# Fitting a nanobody to the helix and strand of a Bacillus enzyme

How does a binder hold a surface where polar side chains, nonpolar patches and exposed backbone lie side by side? This site on an AMP-binding enzyme from Bacillus consists of a helix, an adjacent strand and nearby loops. Covering its nonpolar groups can pay, but any polar group that is covered gives up water and needs a new partner.

Target sequence: QIKIRGYRVELGEVSNQLLEHKNVQQAVVIDQVDSNGKKFLCAYIVVDDEKVMGSIREYLAQKLPEYMIPQYFVKLEKLPLTPNGKIDRKVLPEPKLIEDDKSLN

Starting nanobody (VHH): DVQLVESGGGLVQAGGSLGLSCAASGTISSIYAMGWYRQAPGKQREMVATSYSDGSTNYADSAKGRFTISRDNAKNTVYLQMNSLKPEDTAVYYCNYIVNGGDSISIKYWGQGTQVTVSS

Folding the sequences together gives this model.
């Protein structure tokens, strides 16, 4: 559990809500820090329909409070796991800025 | 790795009953949800019933009052009791588990499916 803008966030809860979507097969949510020291969430998801990437934020917004919604969603073909079954953060792609949400500060 | 095996499908006459089961094997750290989905020919796969780790359940409207989901946590097994079956219930039934790993990982596993055929 981590804090985002003063709220406690269970990253696993966000991942589980992503998996409630019928076309999401795997997910991991990580916290990151931008160049200004501000924490944000990035979701890495495996989907069986690429069209999900265009609607997944709105899907989560119907299920979760705004502070739990990841700022970035990155599609993967599979989650990169170490031999111990943990996320291999070294191989995760850098999140890309999405121009469709101009309200970012 | 987790493997799911369904059983209990078959042919039954309208008005009859079937019980499905789905057992998970392998090492499972935490199960968030166990569920049943079905897919009839020419249709999309649809949720039938889901049992969550907090004890809550969710049923599709088509299943309410006729189907009951239950689970045996000690055996990592989920069940679907189907009563008052109709020809419209004919489908391949899939079980599905959502499993939590460390580091906020969530993974969905599917069984191979079991055929249920309801004759009129």
């Amino acid at each position: 559990q981590i804090k985002i803008r003063g709220y406690r966030v269970e990253l696993g809860e966000v991942s589980n809500q992503l998996l409630e979507h019928k076309n999401v097969q795997q997910a991991v949510v990580i916290d990151q820090v931008d160049s200004n020291g501000k924490k944000f969430l990035c979701a890495y998801i495996v989907v069986d329909d690429e069209k999900v990437m265009g609607s997944i934020r709105e899907y989560l917004a119907q299920k979760l409070p705004e502070y739990m919604i990841p700022q970035y969603f990155v599609k993967l073909e599979k989650l990169p796991l170490t031999p111990n079954g943990k996320i291999d953060r070294k191989v995760l792609p850098e999140p890309k800025l999405i121009e469709d949400d101009k309200s970012l500060n | 790795d987790v493997q799911l095996v369904e059983s209990g499908g078959g042919l039954v006459q309208a008005g009859g009953s079937l019980g499905l089961s789905c057992a998970a094997s392998g090492t499972i750290s935490s199960i968030y949800a166990m569920g049943w989905y079905r897919q009839a020919p020419g249709k999309q796969r649809e949720m039938v019933a889901t049992s969550y780790s907090d004890g809550s359940t969710n049923y599709a409207d088509s299943a309410k009052g006729r189907f009951t989901i239950s689970r045996d946590n000690a055996k990592n097994t989920v069940y679907l009791q189907m009563n008052s079956l109709k020809p419209e219930d004919t489908a391949v039934y899939y079980c599905n588990y959502i499993v939590n790993g460390g580091d906020s990982i969530s993974i969905k596993y599917w069984g191979q499916g079991t055929q249920v055929t309801v004759s009129s």

Every structure and binding effect described here is computed, not measured. Numbering runs sequentially along each chain and follows no antibody scheme.

At the start, the binder's CDR3 runs along target strand Q25 to V29 and against the helix, while CDR1 and CDR2 meet the helix around target E20. Each step edits the best binder so far, the incumbent, and is compared with it.

## G102P

What follows from G102P in CDR3? Predicted binding is stronger, and the edit is carried forward. Glycine has no steady contact with the target, whereas proline rests against target G85 and K86. Binder D103 gains contact with target K86 and a hydrogen bond to the I87 backbone, and binder R45 gains a backbone hydrogen bond to target K22, though binder S104 loses its bond to target V29. Added surface and a less flexible loop may both help.

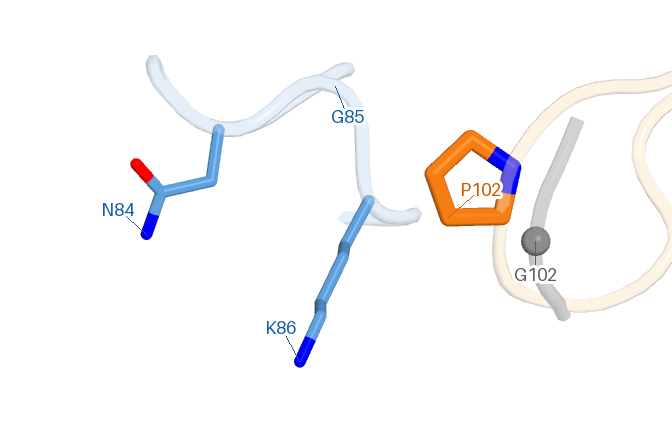
G102P beside target N84, G85 and K86, with the old side chain gray, the new one orange and target residues blue. Here and below, any dashes link polar atoms that lie close in one sampled model; some don't hold up in repeat predictions, and the text doesn't count them.

## S106R

How does S106R, further along CDR3, fare? It ranks far lower. Serine lies against target S15 and L19, hydrogen-bonds to S15 and N16, and pairs its backbone with that of A27. With arginine, the binder cannot be placed reliably. The likely reason is that so long a side chain has no room between helix and strand.

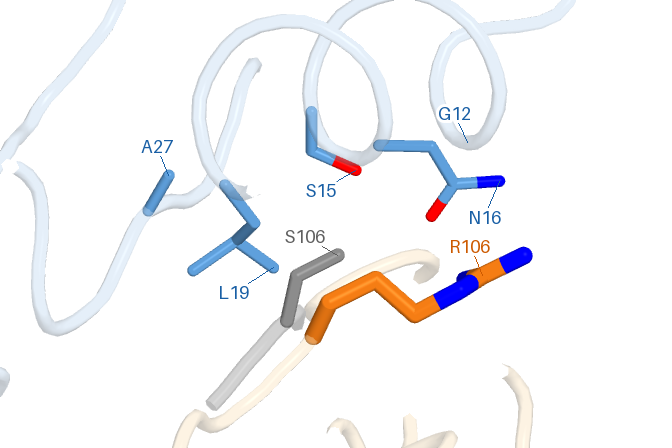
S106R with target S15, N16, L19 and A27.

## N100H

What does the CDR3 edit N100H do? Predicted binding is much weaker. Histidine keeps asparagine's hydrogen bond to target N16 and adds contact with G12 and N16, while binder R45 loses its bond to target K22. The contacts do not explain so large a drop, though the ring may fit the helix less well than a small amide.

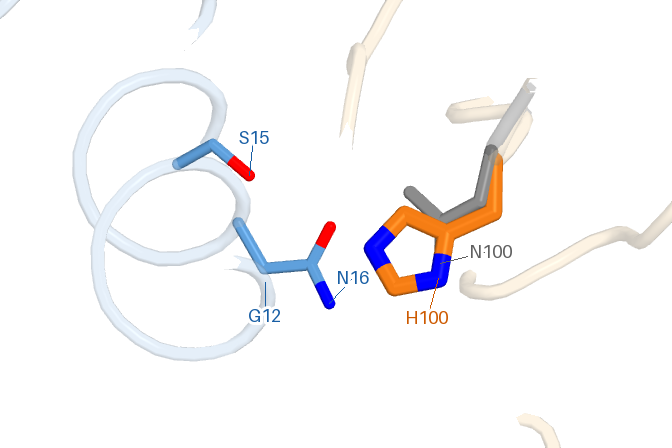
N100H near target G12, S15 and N16.

## I107L

Does moving a methyl branch in CDR3, with I107L, matter? The edit is computed to be unfavorable. Both isomers touch target Q26. Binder S106 gains a hydrogen bond to the target N16 backbone, and binder R45 loses its bond to target K22. Isoleucine's beta branching may better support the extended backbone that lies along the target strand.

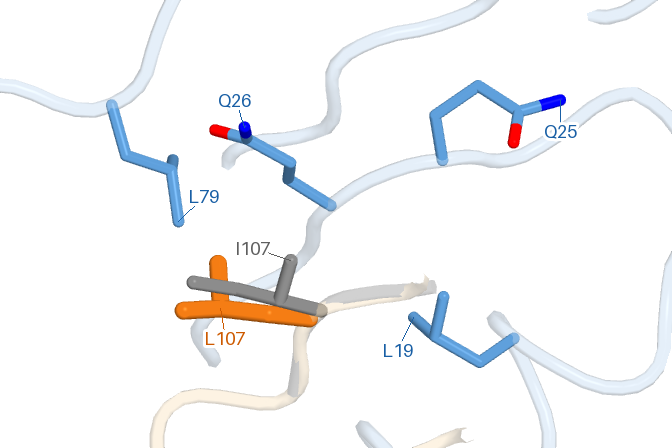
I107L with target L19, Q25, Q26 and L79.

## Y32H

What happens when Y32H puts a smaller ring in CDR1? Predicted binding is reduced. Tyrosine lies against target N16 and E20 and hydrogen-bonds to E20. Histidine keeps that bond and the N16 contact but no longer packs against E20, which suggests that the larger ring covers the helix better.

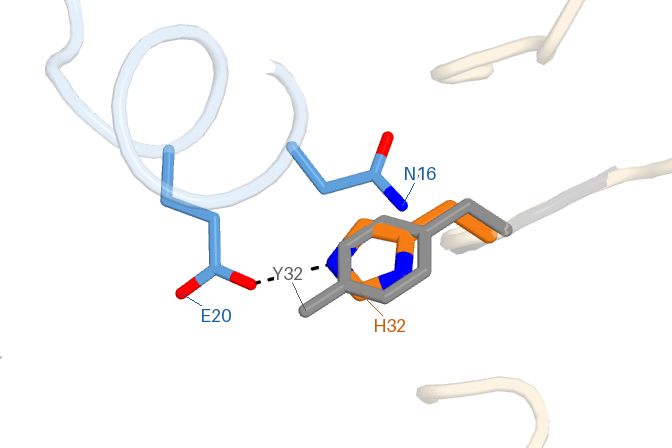
Y32H beside target N16 and E20.

## N100Y

Where does N100Y in CDR3 place the design? It ranks far below the incumbent. Asparagine hydrogen-bonds to target N16, but the tyrosine variant yields no trustworthy arrangement from which to read contacts. As with histidine, a rigid ring may be hard to accommodate against the helix.

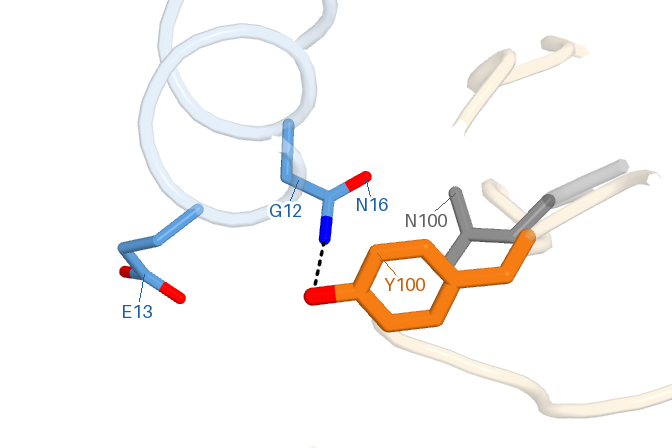
N100Y near target G12, E13 and N16.

## Y32S

What if Y32S keeps a hydroxyl in CDR1 but removes the ring? The edit is expected to reduce affinity greatly. Serine only grazes target N16 and loses both the packing and the hydrogen bond at E20. The bond from binder R45 to target K22 also goes. The hydroxyl apparently needs the ring's length to reach the carboxylate.

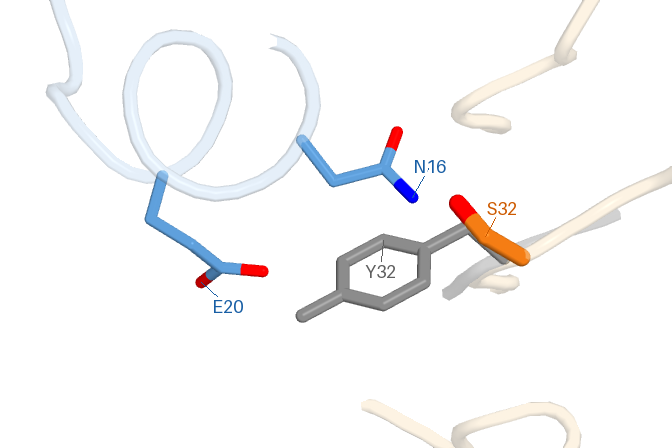
Y32S with target N16 and E20.

## Y32V

How does the nonpolar edit Y32V compare at the same position? Predicted binding is far weaker than the incumbent's. Valine touches target N16 but has no contact with E20. Binder S106 gains a bond to the target N16 backbone, while binder R45 loses its bond to target K22. Histidine, which still bonds to target E20, costs less than serine or valine, so reaching that carboxylate seems important.

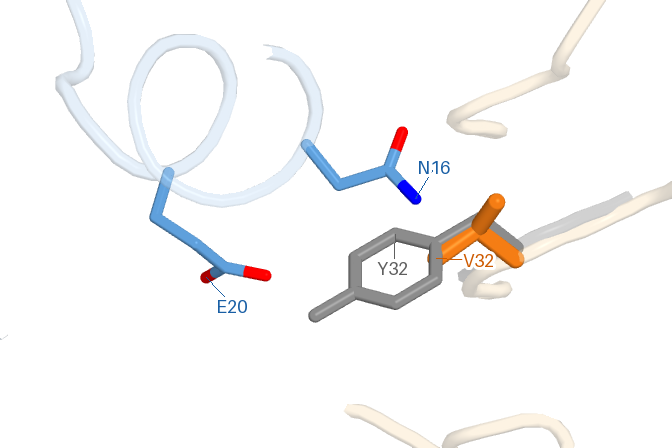
Y32V next to target N16 and E20.

## S106A

What comes of removing a CDR3 hydroxyl with S106A? The design ranks higher and becomes the incumbent, now G102P/S106A. Alanine gives up the hydrogen bonds to target S15 and N16 but keeps contact with S15 and L19 and the backbone pairing with A27. Binder S104 regains its bond to target V29, while binder R45 loses its bond to target K22 and binder D103 its contact with target K86.

In a tight space beside a leucine, serine's hydrogen bonds may not repay the cost of stripping water from its hydroxyl.

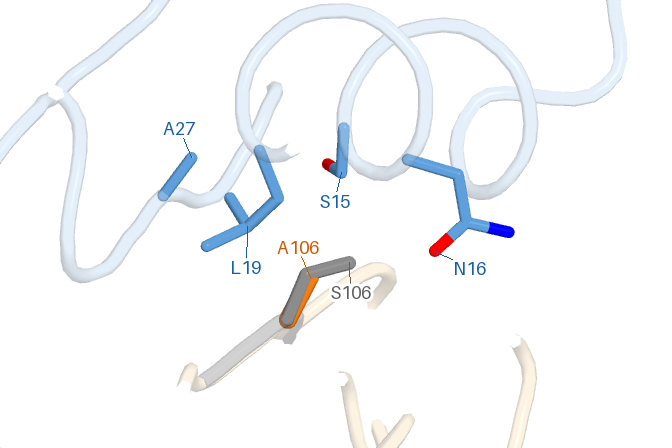
S106A among target S15, N16, L19 and A27.

## Y52W

What does enlarging a CDR2 ring with Y52W do? Predicted binding is essentially unchanged, so tyrosine stays. Tryptophan likewise lies against target E20 and hydrogen-bonds to it, and binder I105 gains contact with target L81. Either aromatic hydrogen-bond donor seems to serve this carboxylate.

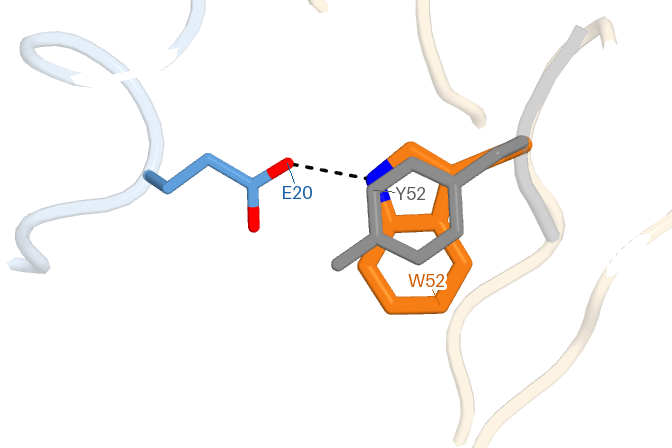
Y52W beside target E20.

## Y52P

How does Y52P fare at that CDR2 position? It is computed to be unfavorable. Proline has no lasting contact with the target, so both the packing and the hydrogen bond at target E20 disappear. That loss probably accounts for the result, although proline could also strain the local backbone.

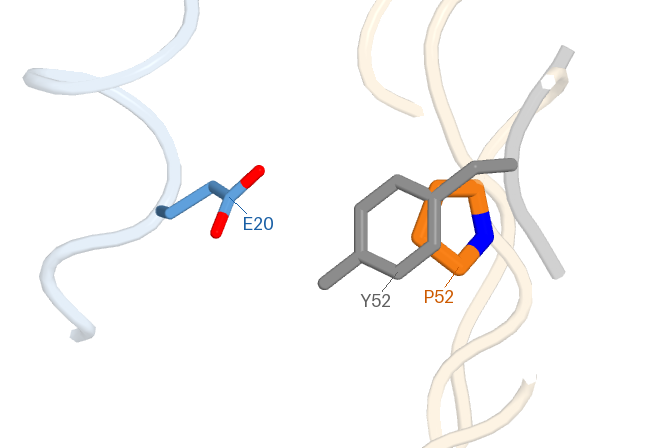
Y52P with target E20.

## N100D

What happens when N100D turns a CDR3 amide into an acid of similar shape? Predicted binding is sharply reduced. A hydrogen bond to target N16 remains, binder P102 loses contact with target G85, and binder I105 gains contact with target L81. These small shifts hardly explain the drop. Aspartate is charged and its side chain cannot donate a hydrogen bond, so it may be costly to bury here.

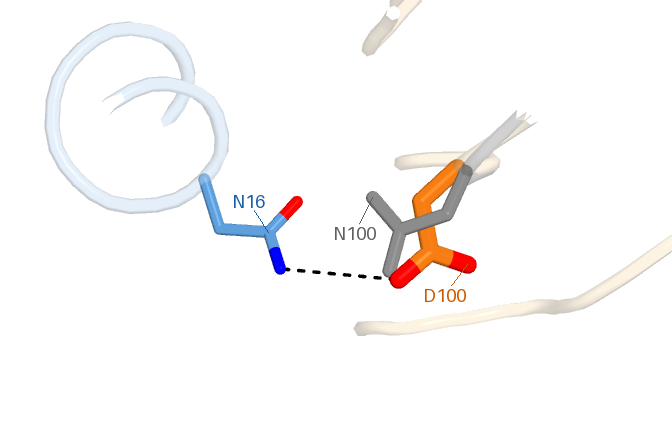
N100D beside target N16.

## S104D

How does an acid fare elsewhere in CDR3, with S104D? It ranks about level with the incumbent and is not kept. The backbone hydrogen bond to target S15 survives, contact moves from target L11 to G12, and the bond to V29 goes. Binder D103 trades packing against target I87 for K86. The backbone may matter more here than the side chain.

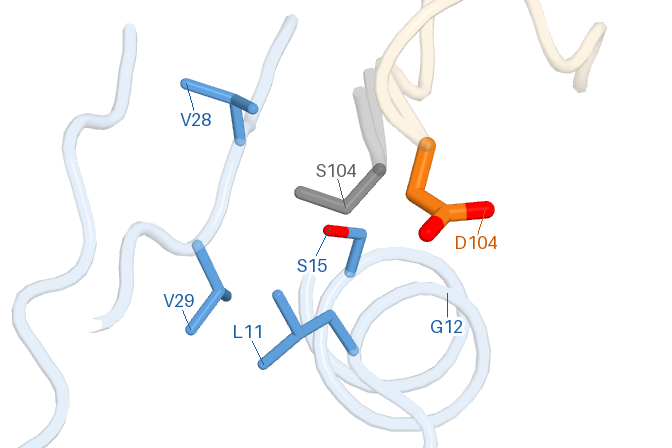
S104D with target L11, G12, S15 and V29.

## N100R

What does a positive charge in CDR3, from N100R, bring? The edit is expected to reduce affinity. Arginine loses the hydrogen bond to target N16 and only brushes that residue. Its flexible chain may turn away toward water, which could explain why it costs less than the rings or aspartate. None of them matches the small neutral amide.

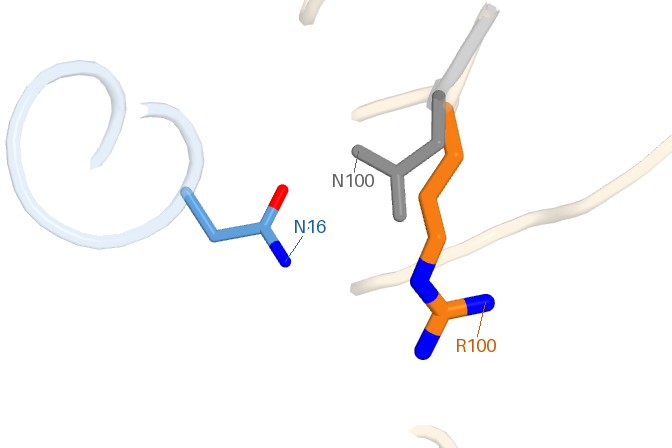
N100R near target N16.

## A106G

What if A106G removes this CDR3 side chain altogether? Predicted binding is about the same, and alanine stays. Glycine keeps the backbone pairing with target A27 but loses contact with S15 and L19. Binder S104 loses its bond to target V29, and binder D103 gains contact with target K86. Alanine's advantage over serine may therefore owe more to shedding the hydroxyl than to methyl packing.

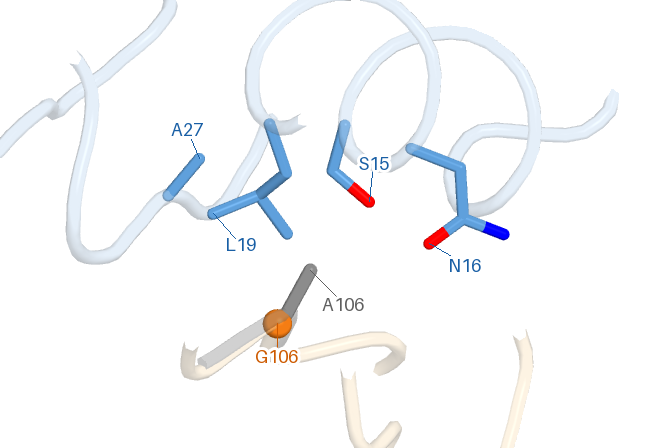
A106G with target S15, N16, L19 and A27.

## K108R

What follows when K108R swaps one CDR3 cation for another? Predicted binding is improved, and the incumbent becomes G102P/S106A/K108R. Like lysine, arginine hydrogen-bonds to the backbone of target L19, H21 and V24, touches L19 and Q25, and pairs its backbone with Q25. It adds contact with target K22, which also gains a contact from binder Y37 and a backbone hydrogen bond from binder R45.

Carbonyls exposed at the end of a helix suit a positive donor. The broad guanidinium may serve them while helping the framework settle against the adjoining target loop.

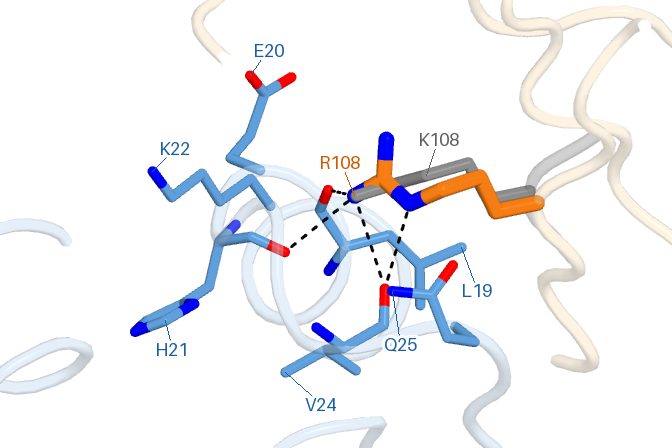
K108R among target L19, H21, K22, V24 and Q25.

## D103Q

Does neutralizing a CDR3 acid with D103Q make a difference? The edit is computed to be roughly neutral and is not adopted. Glutamine keeps the hydrogen bond to the target I87 backbone and lies against K86 instead of I87. That bond apparently does not require a negative charge.

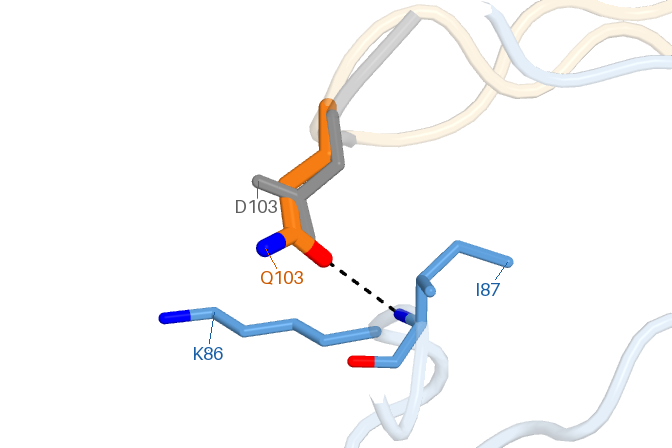
D103Q beside target K86 and I87.

## P102A

What is the effect of removing the CDR3 proline ring with P102A? The design ranks about the same, so proline stays. Alanine keeps contact with target K86 and loses it with G85. The earlier gain over glycine may thus need only a small side chain that touches the target loop or limits flexibility, rather than the ring itself.

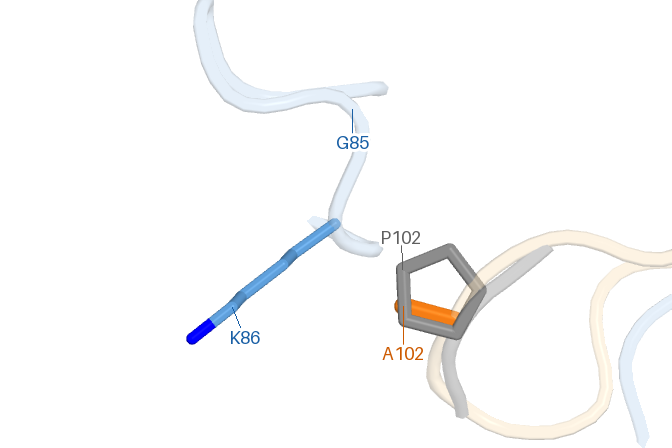
P102A with target G85 and K86.

## S104G

How does the CDR3 edit S104G fare? Predicted binding is effectively unchanged, and serine is retained. Glycine loses the contact with target L11 and the hydrogen bond to V29, yet keeps the backbone bond to S15. Together with S104D, this suggests that the side chain contributes little.

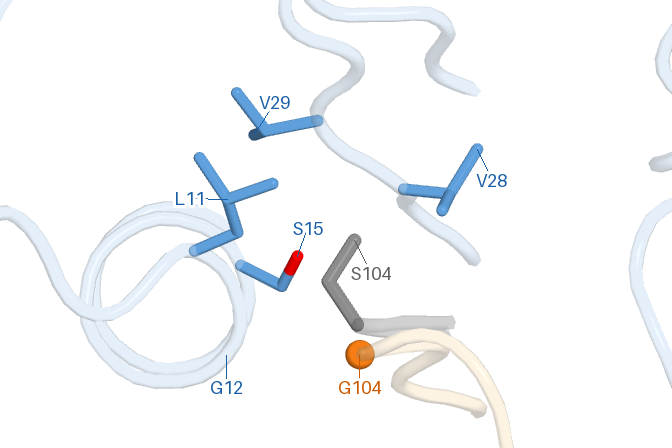
S104G near target L11, G12, S15 and V29.

## What this target wants from a binder

The best design overall is G102P/S106A/K108R. It ranks far higher than the starting nanobody, and its interface is predicted with confidence.

Final sequence: DVQLVESGGGLVQAGGSLGLSCAASGTISSIYAMGWYRQAPGKQREMVATSYSDGSTNYADSAKGRFTISRDNAKNTVYLQMNSLKPEDTAVYYCNYIVNGPDSIAIRYWGQGTQVTVSS

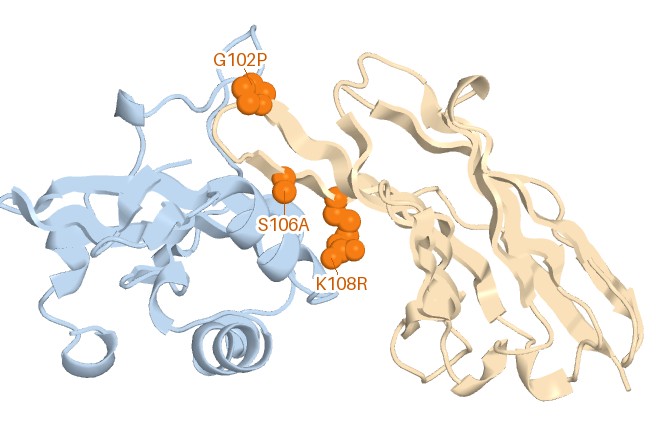
The whole final complex, with the target pale blue, the binder pale orange and the side chains that differ from the start as orange spheres.

The predictions favor a CDR3 that pairs its backbone with target Q25 and A27, using side chains that fit around that pairing. Binder position 106 is best small and without a hydroxyl, as alanine or glycine. Isoleucine is preferred to leucine at 107. At 108, arginine is preferred to lysine for meeting the backbone at the end of the target helix.

Along the helix, the predictions favor asparagine at binder 100, facing target N16, and aromatic hydrogen-bond donors facing target E20: tyrosine at binder 32, and tyrosine or tryptophan at 52. Beside target K86, binder 102 does well with proline or alanine. Binder 103 and 104 tolerate the alternatives tried, all of which keep the respective hydrogen bonds to target I87 and S15. Binder Y37, Q44, R45, I98, I105 and W110 also touch the target, but their preferences are untested.

The predictions weigh against arginine at binder 106, rings or charges at 100, smaller side chains at 32, proline at 52 and glycine at 102. Fit appears to matter more than the number of contacts, since N100H adds contacts with the helix and ranks far lower, while S106A gives up hydrogen bonds to it and ranks higher.